Student: The target is an NTP transferase domain-containing protein from Thermococcus sp.

Target sequence: MAMPKTAVILAAGLGTRMGGKPKGLLKVAGREILYRTMTLLQRNGVERFVIVTNERYAPLYREFLERHGFTAELVINPEPEKGNGHSLHLAKGTVSGKFVLVMSDHVYS

Starting nanobody, numbered sequentially: QVQLVESGGGSVQAGGSLRLSCAASGQTSRPQIWGWFRQAPGKEREGVAALASYDGSTYYADSVKGRFTVSLDNAKNTVYLQMNSLKPEDTALYYCAANTREMFSLRRPSIYAYWGQGTQVTVSA

Here is the predicted structure of the unmutated complex.
């Protein structure tokens, strides 16, 4: 089955244990987890990214995208405490058709 | 649809200041991302500054950091570019750009849906 051309990345979780950084922007072997994920998705035919984040982390994701030359639409979840189901609901208001759903802080292969 | 109108361009000597304005109008959504781009003769259009309406975050090209400031007046639906310590290499046609979605880049003008016609800035030595 061909991979959808759109990816939705859930990145609104606040995390409970790290010093103020979104987990997806933490580095593993010198590169952010999210960089690796987005690069992998692009190699597999993804053309459009939607990142659901929160207002605290939105500036960090904008800087990340610009630093690495990625383009994505941000969707700001004003209620990140409601969890990933709510974030997905907000993203579905922006995308139509099929998409791949990924977590910003998960390492994929 | 969004219409963008720039103003405030002109001629100034090096070291001087100018303030550009870009007013947005239209019946649809307000801009979520505002961008300022510039193009000198014979060169590619390059990003100068951007502002995200949601949280007021601002972004600048390295060549203008510390000299230029972008700001938004929500009541007037107008973004400003305050340009201080101007240099001859700042001479260009300055464009306002906008998206009604949170899509941001200083590197890729093609992602912006709406553009003004530009205002000329000329900085003489």
């Amino acid at each position: 089955m061909a991979m959808p051309k759109t990816a939705v990345i859930l990145a609104a979780g606040l995390g409970t244990r790290m010093g103020g950084k979104p987990k997806g922007l933490l580095k593993v072997a010198g590169r952010e987890i999210l960089y690796r994920t987005m690069t992998l998705l692009q190699r597999n035919g993804v053309e459009r990214f939607v990142i659901v984040t929160n207002e605290r982390y939105a500036p960090l994701y904008r800087e990340f995208l610009e630093r690495h030359g990625f383009t994505a639409e941000l969707v700001i979840n004003p209620e990140p405490e409601k969890g990933n189901g709510h974030s997905l609901h907000l993203a579905k208001g922006t995308v139509s058709g099929k998409f791949v759903l990924v977590m910003s802080d998960h390492v994929y292969s | 649809q969004v219409q963008l109108v720039e103003s405030g361009g002109g001629s100034v000597q090096a070291g001087g200041s100018l303030r550009l304005s870009c007013a947005a109008s239209g019946q649809t959504s307000r801009p979520q991302i505002w961008g300022w781009f510039r193009q000198a003769p014979g060169k590619e259009r390059e990003g100068v500054a951007a502002l995200a309406s949601y949280d007021g975050s601002t972004y600048y090209a390295d060549s203008v950091k510390g000299r230029f400031t972008v700001s938004l007046d929500n009541a007037k639906n107008t973004v400003y570019l305050q340009m201080n310590s101007l240099k001859p290499e700042d001479t260009a046609l300055y464009y306002c750009a906008a998206n009604t979605r949170e899509m941001f880049s200083l590197r890729r003008p093609s992602i912006y849906a709406y553009w003004g016609q530009g205002t000329q800035v000329t900085v003489s030595a």

Tutor: All structures and binding effects here are predictions, and none is a measurement.

Student: The first trial puts asparagine in place of the binder's Tyr59, a CDR2 residue that hydrogen-bonds to target Arg62 and rests against it and Glu63. What happens?

Tutor: Computed binding goes down. Asn59 hydrogen-bonds to target Glu66 instead, the binder shifts, and its Tyr54 leaves target Glu55 and Ile76. The small amide probably cannot supply the ring's packing.

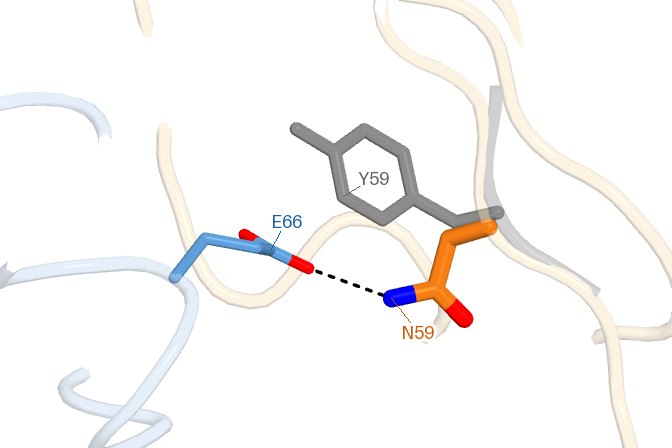
Asparagine in place of Tyr59 near target Glu66, with the old binder laid onto the new pose, the old side chain gray, the new orange and the target blue. Dashes in these pictures mark polar contacts in a single prediction; a bond that most other predictions lack is treated as absent in the text.

Student: What about lysine in place of Tyr54, serine in place of Arg101 and threonine in place of Arg108? Tyr54 touches target Glu55 and Ile76. In CDR3, Arg101 forms a salt bridge with target Glu73, and Arg108 hydrogen-bonds to target Gly69 and Thr71.

Tutor: Together they are predicted to impair binding. Lys54 finds no steady partner, and the shorter CDR3 residues only graze the target. Losing the arginines' reach may matter, but no replacement is isolated.

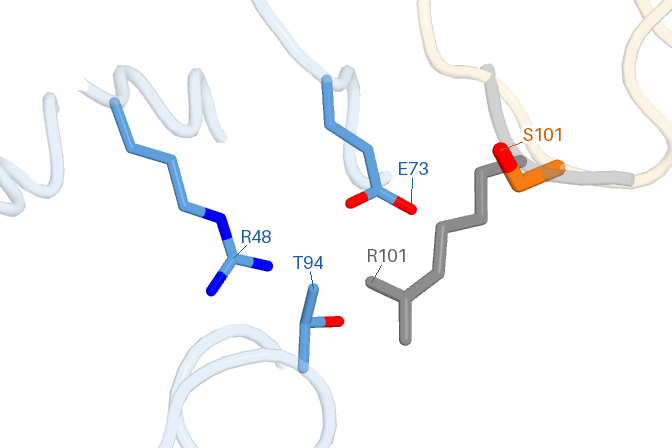
Serine in place of Arg101, with target Arg48, Glu73 and Thr94.

Student: Next come asparagine in place of Tyr54, phenylalanine in place of Tyr59 and aspartate in place of Leu106. The tyrosines make the contacts already described, and Leu106's backbone bonds to target Glu66.

Tutor: Computed binding falls sharply, with no reliable pose to inspect. Phenylalanine lacks a hydroxyl for target Arg62, and aspartate might repel target Glu66.

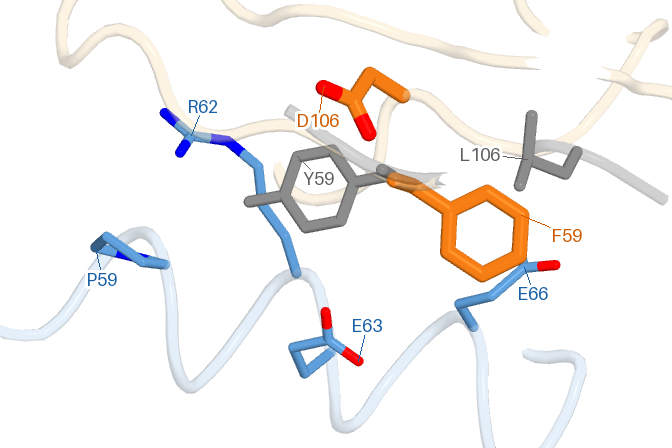
Phenylalanine in place of Tyr59 and aspartate in place of Leu106, laid onto the earlier pose beside target Arg62, Glu63 and Glu66.

Student: And valine in place of Glu102, with proline in place of Arg108? Glu102 pairs with target Arg62 and bonds backbone to backbone with target Leu74, while Arg108 holds target Gly69 and Thr71.

Tutor: These are predicted to impair binding severely, and the binder's placement becomes uncertain. Valine cannot form a salt bridge and proline restricts the backbone, so either could contribute.

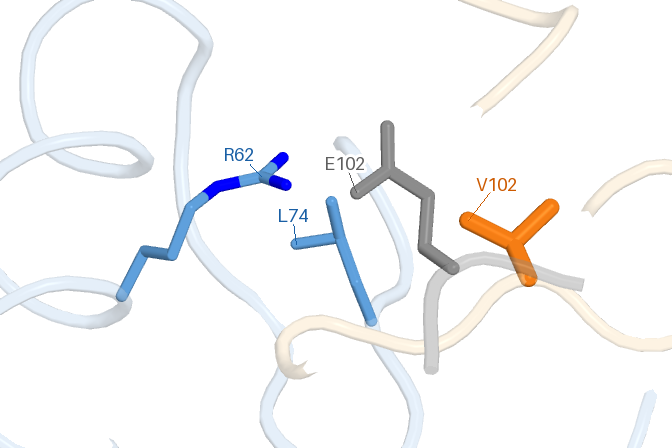
Valine in place of Glu102, with target Arg62 and Leu74.

Student: What of phenylalanine in place of Met103, proline in place of Leu106 and glutamate in place of Ser110? Met103 lies against target Glu73, Leu106 bonds to target Glu66, and Ser110 has no steady contact.

Tutor: Computed binding goes far down, leaving no trustworthy pose. One possible cause is that proline has no backbone NH to donate.

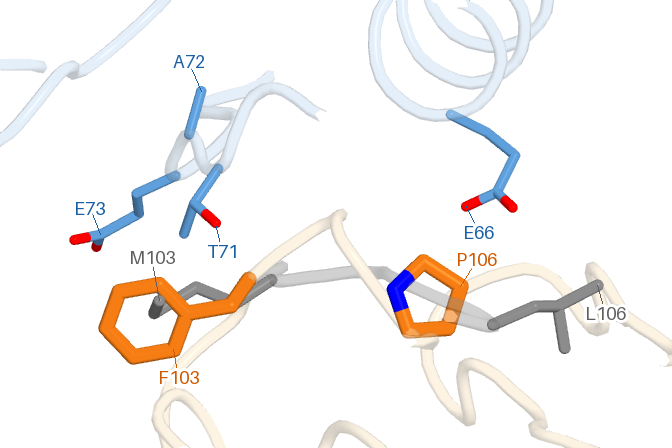
Phenylalanine in place of Met103 and proline in place of Leu106, near target Glu66 and Glu73.

Student: How about tryptophan in place of Tyr59, beside target Arg62 and Glu63, and aspartate in place of Arg101, the partner of target Glu73?

Tutor: Predicted binding drops steeply, and no dependable structure emerges. Aspartate would plausibly be repelled by that glutamate, though tryptophan's bulk may also hurt.

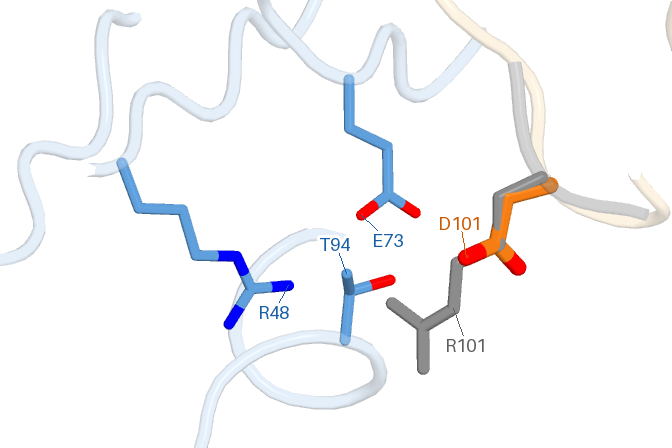
Aspartate in place of Arg101, laid onto the earlier pose near target Arg48, Glu73 and Thr94.

Student: Now take tyrosine in place of Ala52, histidine in place of Phe104 and glycine in place of Ser105. Ala52 touches target Arg62, Phe104 touches target Arg62 and Glu66, and Ser105 brushes that glutamate.

Tutor: This set is predicted to improve binding and becomes the baseline. The pose shifts, and Tyr52 and His104 both hydrogen-bond to target Glu66. His104 also meets target Arg62 and Leu65 and pairs its backbone with target Ala72. The new hydrogen bonds may explain the gain, though no single replacement can be credited.

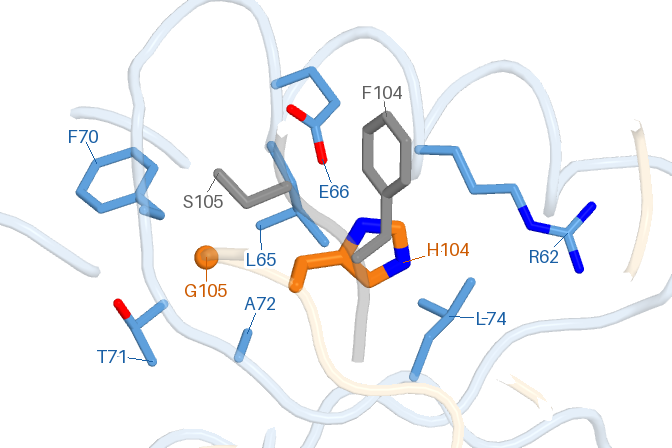
Histidine in place of Phe104 and glycine in place of Ser105, with target Arg62, Leu65, Glu66 and Ala72.

Student: What follows from valine in place of His104, with those contacts at stake, plus glycine in place of Ser57, which has no steady partner?

Tutor: Computed binding goes down. Val104 keeps the backbone bond and nestles among target Arg62, Leu65, Glu66 and Leu74. However, both position 104 and the binder's Tyr59 lose their hydrogen bonds to that glutamate, which may outweigh the packing.

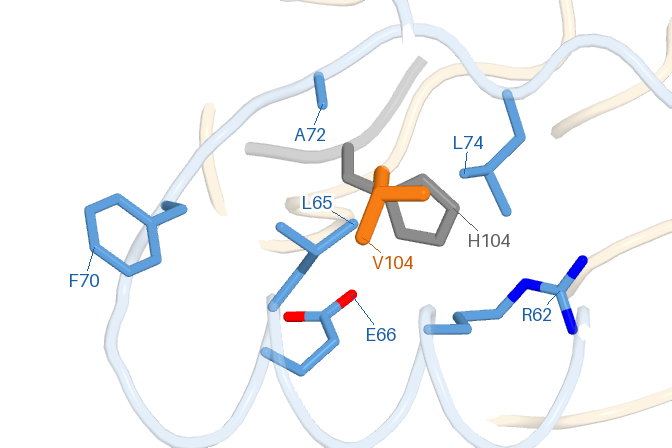
Valine in place of His104, among target Arg62, Leu65, Glu66 and Leu74.

Student: And tyrosine in place of Glu102 with leucine in place of His104? The old side chains bond to target Arg62 and Glu66, respectively.

Tutor: The pair is predicted to impair binding. Tyr102 hydrogen-bonds to target Arg62 and covers target Leu74 and Ile76, while Leu104 packs nearby without bonding to target Glu66. The added packing apparently does not repay the lost polar interactions.

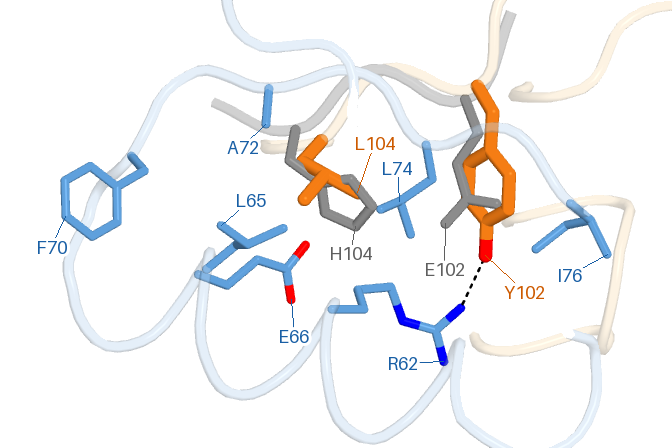
Leucine in place of His104 and tyrosine in place of Glu102, with target Arg62, Leu65, Leu74 and Ile76.

Student: What does tyrosine in place of Glu102 do alone, given the glutamate's contacts with target Arg62 and Leu74?

Tutor: Computed binding declines. The ring lies against target Arg62, Leu74 and Ile76, but a hydrogen bond replaces the salt bridge, and the binder's Tyr59 loses target Glu66. With histidine at 104, that seems a poor exchange.

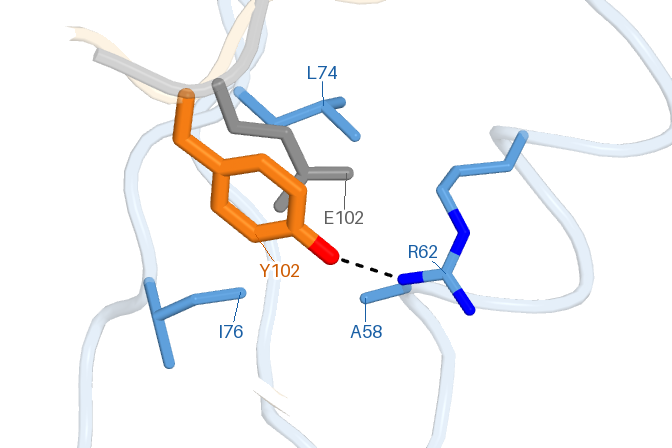
Tyrosine in place of Glu102, with target Arg62, Leu74 and Ile76.

Student: Next is leucine in place of Met103, which touches target Glu73, with tyrosine in place of His104, which meets target Arg62, Leu65, Glu66 and Ala72.

Tutor: Computed binding goes down heavily, and the binder cannot be placed reliably. Tyrosine may be too long for that spot, although this trial does not separate the replacements.

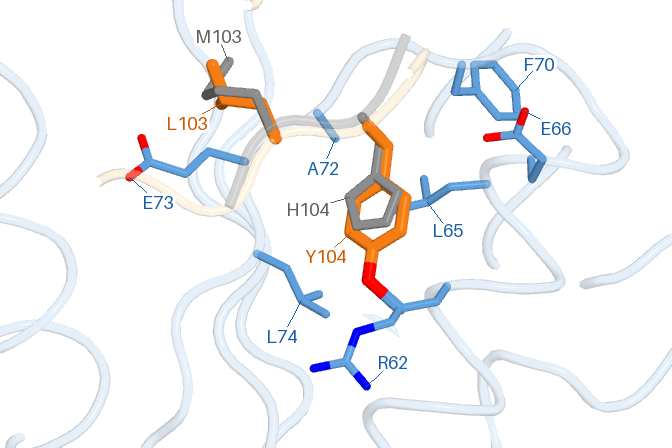
Tyrosine in place of His104 and leucine in place of Met103, near target Leu65, Glu66 and Glu73.

Student: What about tyrosine in place of Glu102 together with valine in place of His104? The old residues again bond to target Arg62 and Glu66.

Tutor: Computed binding goes up, and both join the baseline. Tyr102 hydrogen-bonds to target Arg62 and lies over target Leu74 and Ile76. Val104 fits against target Arg62, Leu65, Glu66 and Leu74, and the binder's Asp55 and Ser57 gain bonds to that arginine.

Since Tyr102 alone impairs predicted binding, its value depends on position 104, where compact valine may complement it better than histidine or leucine. The earlier valine trial lacks both Tyr102 and Ser57.

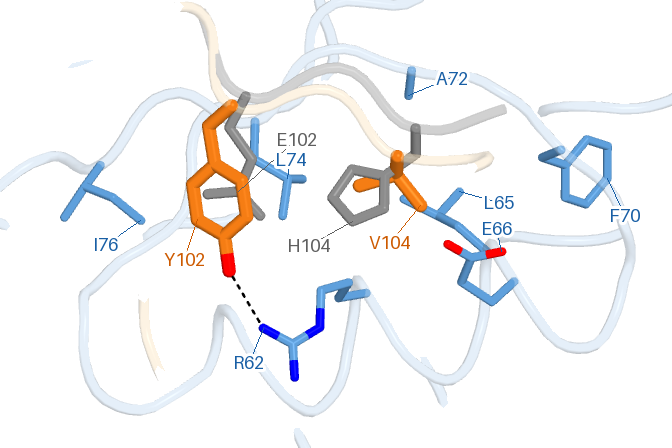
Valine in place of His104 and tyrosine in place of Glu102, with target Arg62, Leu65, Leu74 and Ile76.

Student: From those contacts, what happens with aspartate in place of Tyr102 and tryptophan in place of Val104, plus asparagine in place of Ile111, which rests on target Thr71?

Tutor: They are predicted to impair binding greatly, with no credible pose. Tryptophan may crowd the site while the other two give up nonpolar surface.

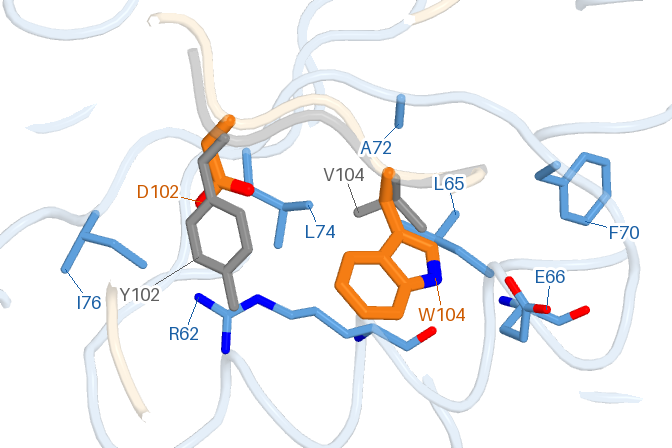
Tryptophan in place of Val104 and aspartate in place of Tyr102, near target Arg62, Leu65 and Leu74.

Student: And just leucine in place of Met103, against target Glu73?

Tutor: Computed binding goes down. Leucine still touches that glutamate, but the binder's Arg108 and Ile111 stop packing against target Thr71, though Arg108 gains a hydrogen bond to it. The branched side chain may nudge the loop.

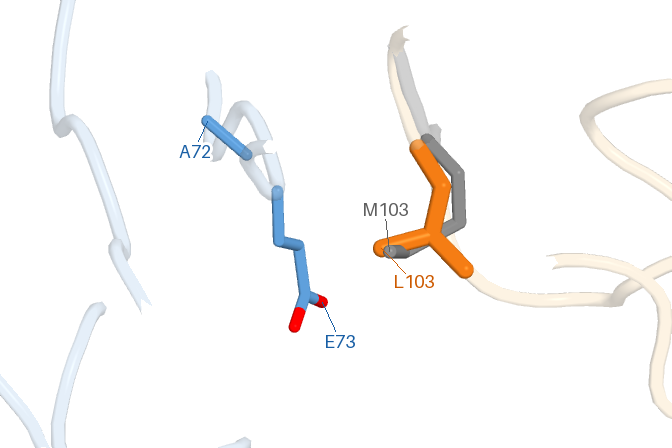
Leucine in place of Met103, with target Ala72 and Glu73.

Student: Consider histidine in place of Tyr52, lysine in place of Tyr102 and lysine in place of Arg107. Tyr52 contacts target Arg62 and Glu66, Tyr102 contacts target Arg62, Leu74 and Ile76, and Arg107 now has no steady partner.

Tutor: Computed binding drops a long way. His52 preserves its predecessor's contacts and Lys107 stays free, but Lys102 loses target Arg62. A positive charge beside that arginine is a likely, though unisolated, cause.

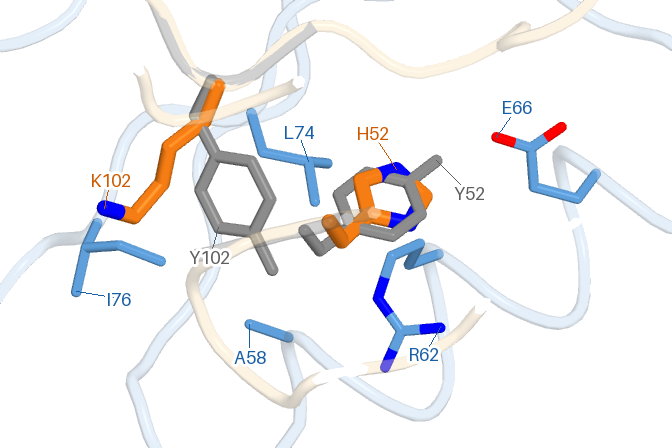
Lysine in place of Tyr102 and histidine in place of Tyr52, with target Arg62, Glu66, Leu74 and Ile76.

Student: What about lysine in place of Tyr54 alone? In this baseline, the tyrosine hydrogen-bonds to the backbone of target Glu55.

Tutor: It is predicted to improve binding and is carried forward. Lys54 forms a salt bridge with that loop glutamate, which probably explains the gain. The same lysine finds no partner in the second trial, so its surroundings appear to matter.

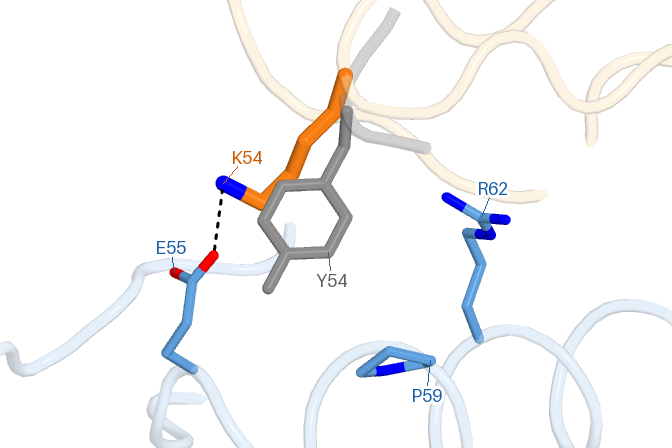
Lysine in place of Tyr54, with target Glu55, Pro59 and Arg62.

Student: How does tyrosine in place of Val104 fare, where valine sits among target Arg62, Leu65, Glu66 and Leu74?

Tutor: Computed binding plunges, and the pose is unresolved. The space between the target's helix and strand seems limited. The starting design accommodates phenylalanine, so tyrosine's extra hydroxyl or the changed neighbours may be the obstacle.

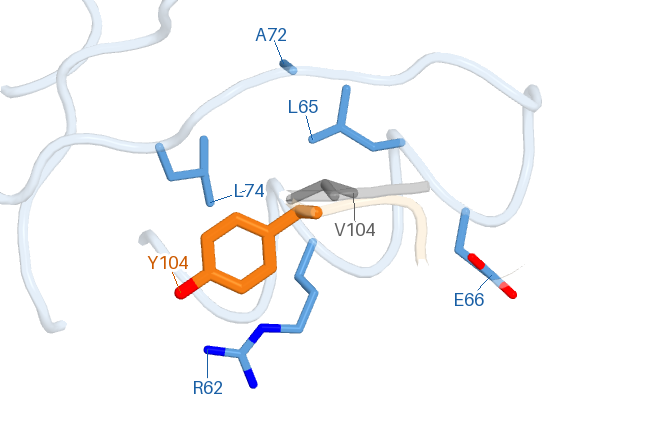
Tyrosine in place of Val104, among target Arg62, Leu65, Glu66 and Leu74.

Student: And lysine in place of Arg107, which has no lasting target contact?

Tutor: Computed binding is essentially unchanged, so the baseline keeps arginine. Lysine also stays unengaged and carries the same charge, which probably explains the tolerance.

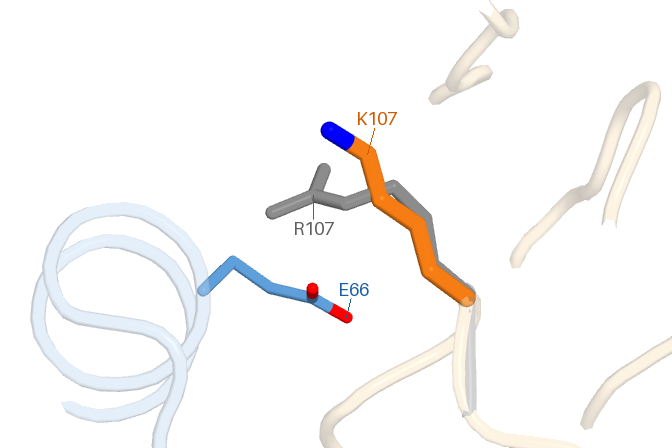
Lysine in place of Arg107, with target Glu66.

Student: What about valine in place of Tyr102, which touches target Arg62, Leu74 and Ile76, and asparagine in place of the unengaged Arg107?

Tutor: The pair is predicted to impair binding badly. Val102 retains only target Leu74, and the binder's Ser57 loses its bond to target Arg62. Asn107 has no steady contact, so the missing ring is the likelier cause.

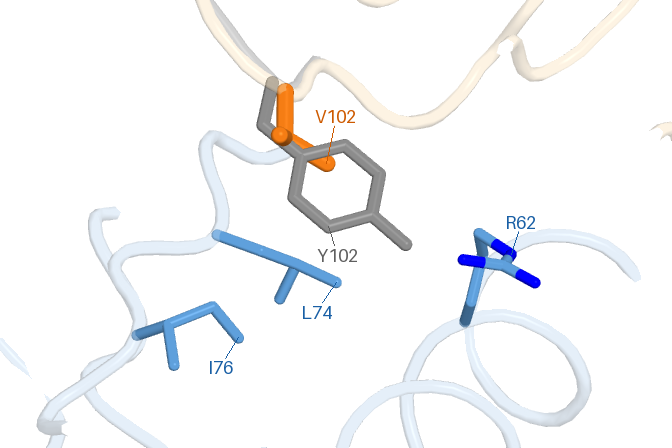
Valine in place of Tyr102, with target Arg62, Leu74 and Ile76.

Student: Which design is best overall?

Tutor: The one carrying Tyr52, Lys54, Tyr102, Val104 and Gly105. Its computed binding is far above the starting design's, and its interface is confidently predicted.

Final sequence: QVQLVESGGGSVQAGGSLRLSCAASGQTSRPQIWGWFRQAPGKEREGVAALYSKDGSTYYADSVKGRFTVSLDNAKNTVYLQMNSLKPEDTALYYCAANTRYMVGLRRPSIYAYWGQGTQVTVSA

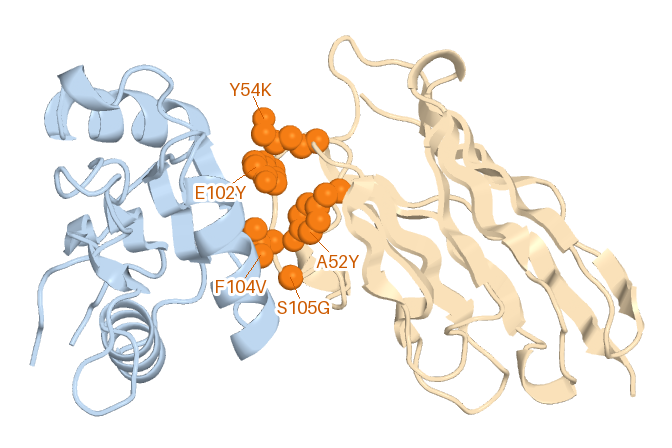
The final complex, with the target pale blue, the binder pale orange and side chains that differ from the start as orange spheres.

Student: So what does this target want from a binder?

Tutor: The predictions favor a CDR3 whose backbone, at 102 and 104, pairs with target Leu74 and Ala72. They prefer tyrosine at 102, spanning target Arg62, Leu74 and Ile76, provided small, nonpolar valine sits at 104. Alongside, the binder's positive Arg101 and flexible Met103 engage target Glu73, the backbones of Gly105 and Leu106 bond to target Glu66, and Arg108 and Ile111 rest on target Thr71.

In CDR2, they favor complementary charges and hydrogen bonds: Lys54 for target Glu55, Asp55 and Ser57 for target Arg62, and Tyr52 for target Glu66, with the binder's Tyr59 adding packing there.

They argue against tyrosine at binder position 104, leucine at 103 and asparagine at 59. Less certainly, because the evidence comes from combined replacements, they also disfavor tryptophan at 104, short or positive side chains at 102, a negative charge at 101, and proline at 106 or 108.